The starting design is a nanobody set against a DUF4145 domain-containing protein from Cyanophyceae. Every structure and binding outcome here is computed, and none is measured in the lab.

Target: MTQGQHPVERMDYHLDGITEAELLVLKTHLLIEKALFTAVQRRLPNPYFLQKAKPGFAQLLSLAKAFFYKEGQEEIWEAIQALNAIRNRLAHELEPGDMKSELRKMSCVTHLPDDFSLEHPSALSVLNHVAGFLIGFASSLST

Starting nanobody: DVQLQASGGGSVQAGGSLRLSCVASQNISRMFSLGWYRQVPGSQRERVALIYSDRTRYAGSVEGRFTISRDNAKNSIYLQMNNLKPEDSAVYYCRALSFQAYWGQGTQVTVSS

This is the structural model for those sequences.
Amino acid sequence: MTQGQHPVERMDYHLDGITEAELLVLKTHLLIEKALFTAVQRRLPNPYFLQKAKPGFAQLLSLAKAFFYKEGQEEIWEAIQALNAIRNRLAHELEPGDMKSELRKMSCVTHLPDDFSLEHPSALSVLNHVAGFLIGFASSLST
Amino acid sequence: DVQLQASGGGSVQAGGSLRLSCVASQNISRMFSLGWYRQVPGSQRERVALIYSDRTRYAGSVEGRFTISRDNAKNSIYLQMNNLKPEDSAVYYCRALSFQAYWGQGTQVTVSS
């Protein structure tokens, strides 16, 4: 009897899934948003109205900068803005393409491969490092 | 706490060169980024040059004329300024960045026509 091995492997579901790197970006974005919201509301005399306004991330980022921005921190705030840009492309684009420039602004690590992308083998390690830094920074604004 | 000591400023005629130096009290290899800023009276400080990771960025007005560099063994940051113009006259500040920005005391650069 012929061996039943089928040369075509498996159904390809990759277009329906989200990668671990993409999930990490989405989760990091949510954690930063929460940290920024907490920091801003603590500076407001009537924080209830901020909650009612339901600001988007970009609006919230602008408010956080209005309270907490200090000269010399530009790269950190630019990295948070780049994170938002990456997240928006992932949420709104079926195939977001090369986000190399945005990733480099967000990553701020010592060395990135020239071909770095969300699909790169080191992507999770790099993104975990960047996420830890940016979440830590945003959380420090409340202290 | 990182303490930064800037030096190397002075007066030079247009077209001349200067090299600024900045010595840090602690290991700069762990900083998120290092940079040079400048300020003229009545204006905000402007970012002139950055070095982060293995990359550099420059303000458009100085690109091709200024070069930022670092020497981790000496805990030092440098700014080589060539083809200087009168509009480059300012106090120049080095900066090291982690969660906080640490600033040098500034060094005056004056470029005469």

Residues are numbered sequentially along each chain, not by an antibody scheme. The nanobody sits over an acidic stretch where a target loop (Glu71 to Gln73) enters a helix. Its Arg45, Arg47 and Arg95 form salt bridges there, while Ser33 and Tyr37 hydrogen bond to target Glu75 and Glu74. The binder's Phe32, Leu97 and Phe99 cover greasier ground around target Ile76 and Phe133, and CDR2 reaches toward target His111. This design is the first reference, the one to beat.

Round 1 changes Leu97 to Tyr in CDR3, and predicted binding is far weaker. The leucine rests against target Gln73, Glu75 and Ile76, whereas the variant cannot be placed reliably. The ring may be too bulky for this spot.

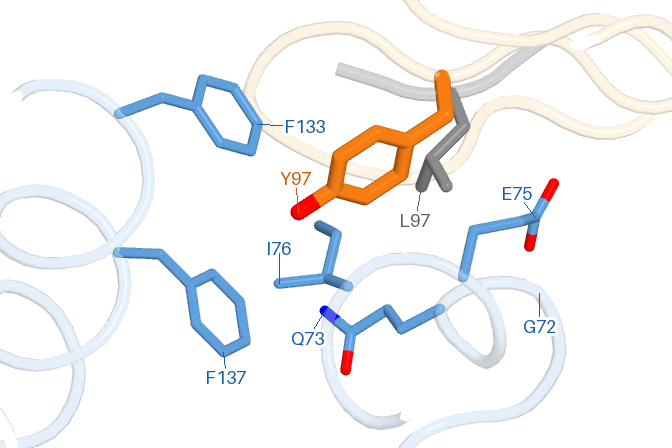
Leu97 to Tyr, overlaid on the earlier pose near target Gln73, Glu75 and Ile76, with the old side chain gray, the new one orange and target residues blue. Here and below, any dashes link polar atoms that lie close in one sampled model; some don't hold up in repeat predictions, and the text doesn't count them.

Round 2 tries Arg95 to Lys in CDR3, which is predicted to strengthen binding and becomes the reference. Lysine keeps the positive charge, the salt bridge to target Glu75 and the hydrogen bond to the Gly72 backbone. Binder Phe99 also reaches target Ser140, but such similar contacts leave the gain largely unexplained.

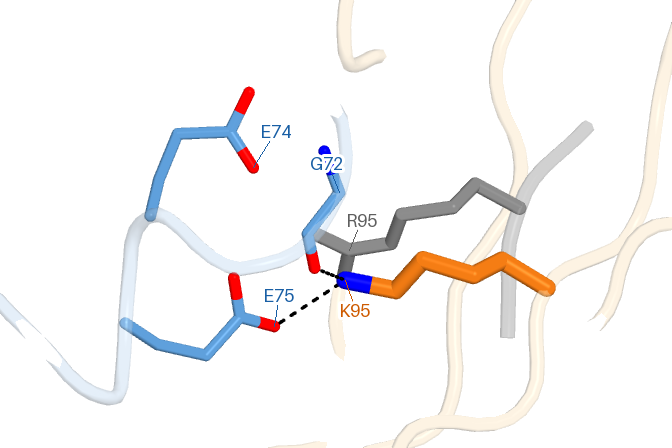
Arg95 to Lys beside target Gly72, Glu74 and Glu75.

In round 3, Phe99 to Arg in CDR3 is predicted to destabilize the complex severely. Phenylalanine lies against target Phe133, Gly136, Phe137 and Ser140, and its backbone hydrogen bonds to Gln73. Arginine retains only the Phe133 contact, and binder Leu97 loses touch with target Gly72. In this setting, a flexible, charged chain seems a poor substitute for the ring.

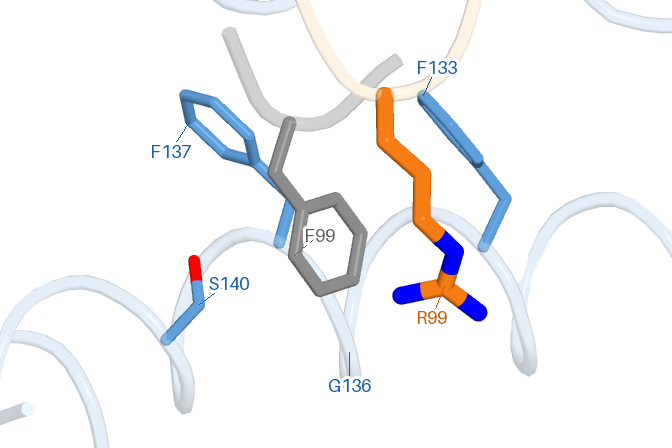
Phe99 to Arg with target Phe133, Gly136, Phe137 and Ser140.

Round 4, Thr56 to Asp in CDR2, leaves predicted binding about the same and is not kept. Neither side chain makes lasting contact with the target. Neighboring binder residues pick up contacts with target Lys105, Val109 and Thr110, to no evident benefit.

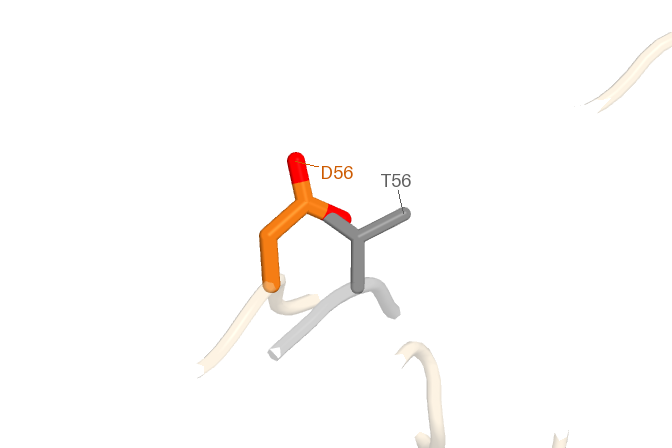
Thr56 to Asp, with no target residue near enough to draw.

Round 5 combines Lys95 to Arg, Ser98 to Ala and Phe99 to Tyr, and comes out behind in the prediction. Arginine makes the same contacts as lysine, and position 98 only grazes the target either way. Tyrosine adds hydrogen bonds to the backbone of target Phe133 and Phe137 but loses Ser140. Extra hydrogen bonds evidently guarantee nothing, though no single mutation can be blamed.

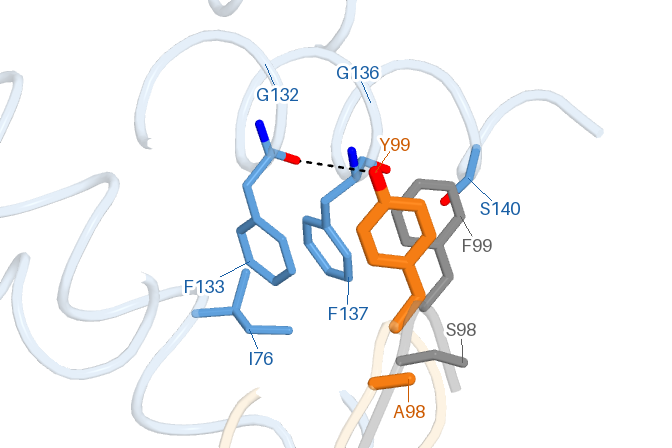
Phe99 to Tyr and Ser98 to Ala near target Ile76, Phe133 and Phe137.

Round 6 takes Phe99 to Ile, which the calculation strongly disfavors. The backbone hydrogen bond to target Gln73 survives, but the side-chain packing disappears and the nanobody shifts. Being hydrophobic appears insufficient here, perhaps because a short, branched chain cannot span the same surface.

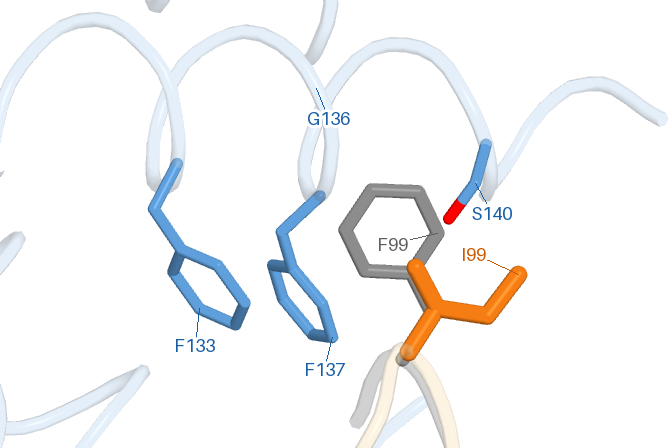
Phe99 to Ile with target Phe133, Gly136, Phe137 and Ser140.

With Leu50 to Tyr in CDR2, round 7 is predicted to stabilize the complex, and this becomes the reference. Both residues lean on target Glu75. Elsewhere, binder Tyr37 gains packing against target Glu74 while Leu97 loses it against Glu75. A broad ring with a polar tip may suit this acidic surface, although the contacts give no clear reason.

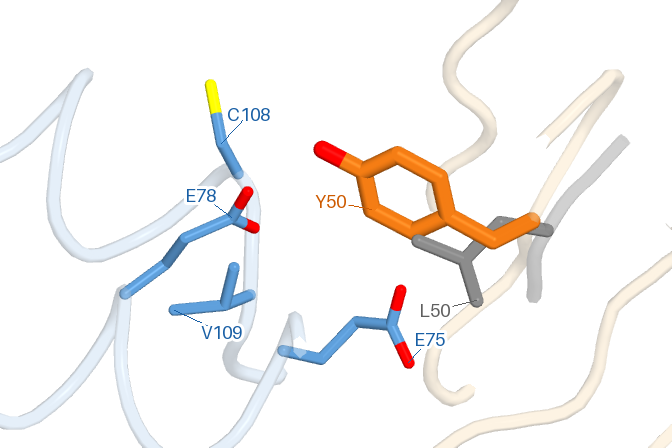
Leu50 to Tyr among target Glu75, Glu78, Cys108 and Val109.

Round 8 puts Phe99 to Arg on this new background, and predicted binding is weaker. Arginine touches target Phe133 and Gly136 but gives up Phe137, Ser140 and the hydrogen bond to Gln73. Binder Phe32 gains contact with target Cys108, and Arg45 bonds to Glu71, apparently without covering the loss. The reference stays.

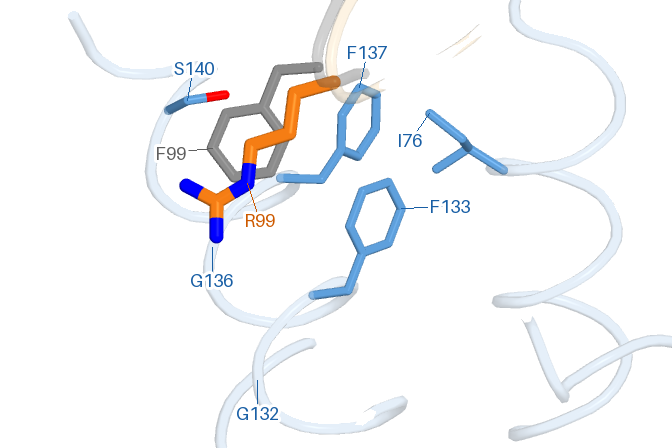
Phe99 to Arg near target Phe133, Gly136, Phe137 and Ser140.

Round 9 brings three CDR2 mutations, Ser53 to Gln, Asp54 to Ala and Arg57 to Gln, and the prediction hardly moves. Position 53 trades its packing on target His111 for glancing contacts with Thr110 and His129, while 54 and 57 lose their already faint contacts. This edge of the interface seems forgiving, and the set is not kept.

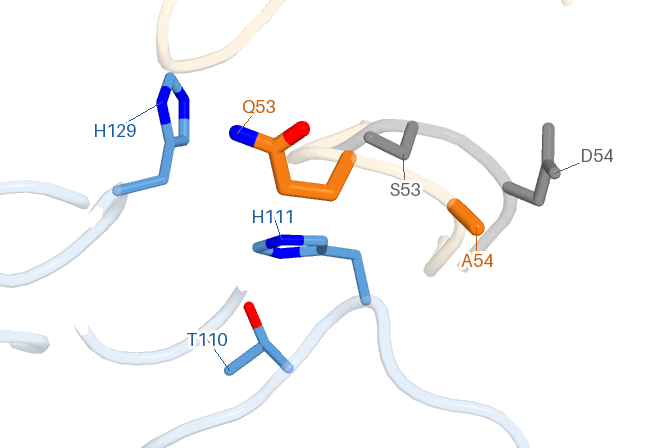
Ser53 to Gln and Asp54 to Ala near target Thr110, His111 and His129.

In round 10, Arg55 to Leu in CDR2 makes no real difference to predicted binding and is also left behind. Arginine rests on target Ser107, while leucine just brushes Ser107, His111 and Leu112. The charge here appears dispensable.

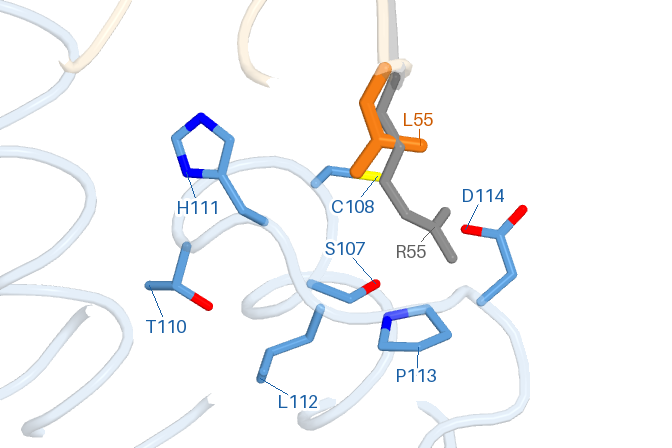
Arg55 to Leu along the target loop from Ser107 to Asp114.

Round 11 joins Asp54 to Leu, Arg57 to Phe and Ser98 to Pro, and falls far behind in the prediction. The original residues only skim the target, yet the variant has no dependable binding pose. Proline could distort CDR3, or the greasy replacements could unsettle CDR2, but these possibilities cannot be separated.

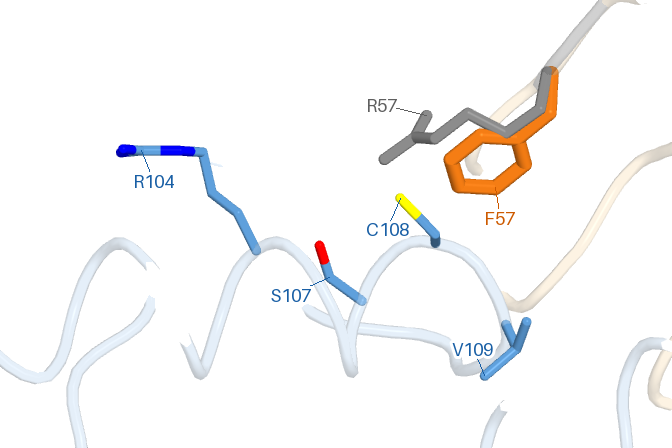
Arg57 to Phe, overlaid on the earlier pose near target Arg104, Ser107, Cys108 and Val109.

Round 12 combines Lys95 to Arg, Ser98 to Asn and Phe99 to Arg. Predicted binding is stronger, and all three enter the reference. Arg95 keeps lysine's contacts, Asn98 grazes target Ile76 and Phe133 as serine does, and Arg99 only brushes Gln73 and Phe133. Binder Phe32 trades target Glu75 for Cys108, Tyr37 gains Gly72, and the Arg45 backbone hydrogen bonds to Glu71.

The contacts do not really explain this result. Arg99 alone is disfavored by the calculation in two backgrounds, and Arg95 trails lysine in round 2, so their effects seem to depend on their neighbors. Asn98 is never tested alone, and the credit belongs to the combination.

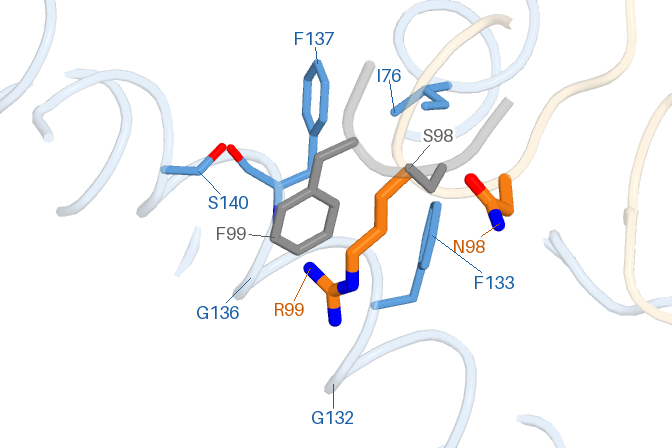
Phe99 to Arg and Ser98 to Asn near target Ile76, Phe133 and Phe137.

Round 13 makes Phe32 to His in CDR1, along with Arg95 to Gln and Leu97 to Arg, and is predicted to weaken binding sharply. No trustworthy pose emerges. The set removes a positive partner of target Glu75 and puts polar groups where Phe32 and Leu97 cover target Ile76. Any of these could be costly.

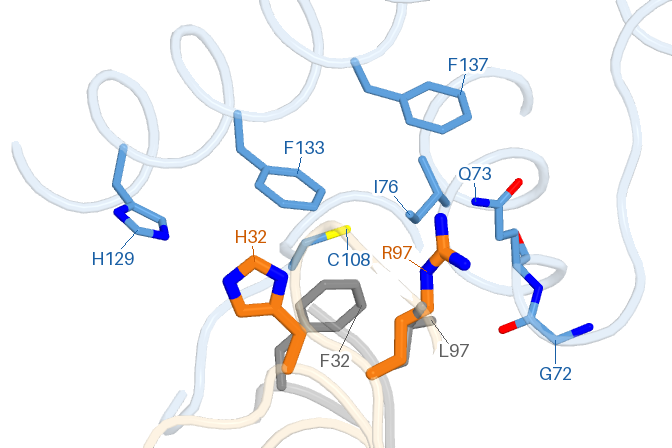
Leu97 to Arg and Phe32 to His, overlaid on the earlier pose near target Ile76, Cys108 and Phe133.

Round 14 tries Arg30 to Asn in CDR1, Tyr50 to Asp and Leu97 to Arg, a set the calculation heavily disfavors. Again the nanobody's placement is uncertain. Arg30 only grazes target Thr110, so the likelier suspects are an aspartate repelled by target Glu75 and the loss of leucine against Ile76, though neither is isolated.

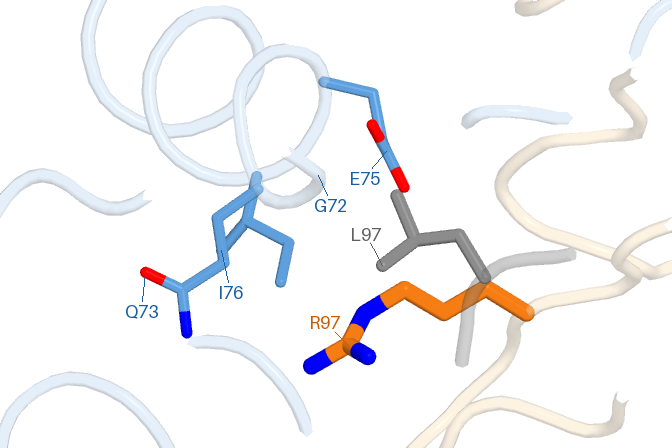
Leu97 to Arg with target Gly72, Gln73, Glu75 and Ile76.

In round 15, Ser33 to Gly in CDR1 leaves predicted binding much weaker. Serine nestles against target Glu75 and hydrogen bonds to it, while glycine scarcely reaches it. Binder Arg47 shifts its packing from Glu75 to Glu74, and Tyr52 and Ser53 lose hydrogen bonds to the backbone of target Lys105 and Ser107. Binder Arg57 also ends up near the like-charged Lys105. One small hydroxyl seems to help align much of the interface.

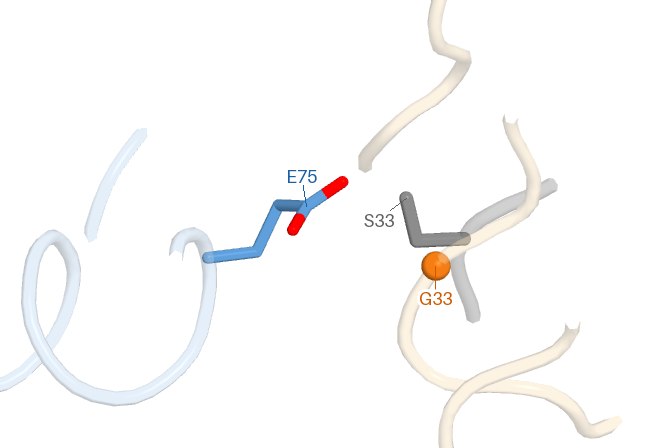
Ser33 to Gly beside target Glu75.

The best design overall comes from round 12, with a confidently modelled interface and predicted binding far stronger than at the start. It carries Leu50 to Tyr, Ser98 to Asn and Phe99 to Arg, with position 95 back at its original arginine.

Final nanobody: DVQLQASGGGSVQAGGSLRLSCVASQNISRMFSLGWYRQVPGSQRERVAYIYSDRTRYAGSVEGRFTISRDNAKNSIYLQMNNLKPEDSAVYYCRALNRQAYWGQGTQVTVSS

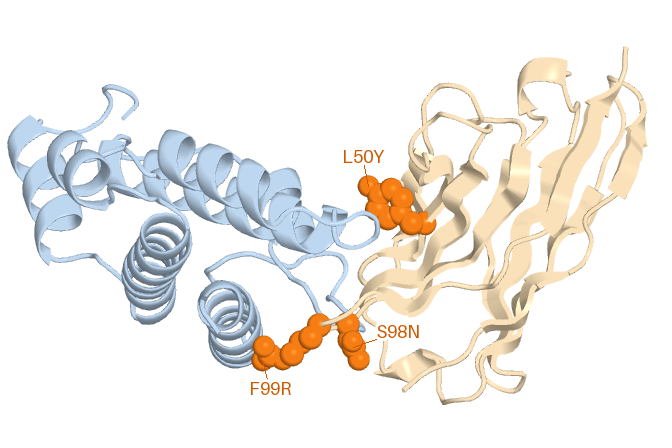
The final complex, with the target pale blue, the binder pale orange and side chains that differ from the start as orange spheres.

The predictions favor a binder built around target Glu75. That means a small hydrogen-bonding serine at 33, tyrosine at 50, and a positive charge at 95, where lysine or arginine can serve depending on context. Framework residues Tyr37, Arg45, Arg47 and Trp103, never varied here, complete the grip on the stretch from target Glu71 to Glu78. Beside it, target Ile76 appears to want hydrophobic cover from Phe32 and the compact Leu97.

At binder position 99, the predictions favor phenylalanine over lone swaps to isoleucine or arginine, and arginine comes out ahead only alongside Arg95 and Asn98. Positions 53 to 57 tolerate several substitutions without predicted gain. Avoid glycine at 33 and tyrosine at 97. Be wary, too, of arginine at 97, an acid at 50, a neutral residue at 95 and proline at 98, each seen only within strongly disfavored combinations.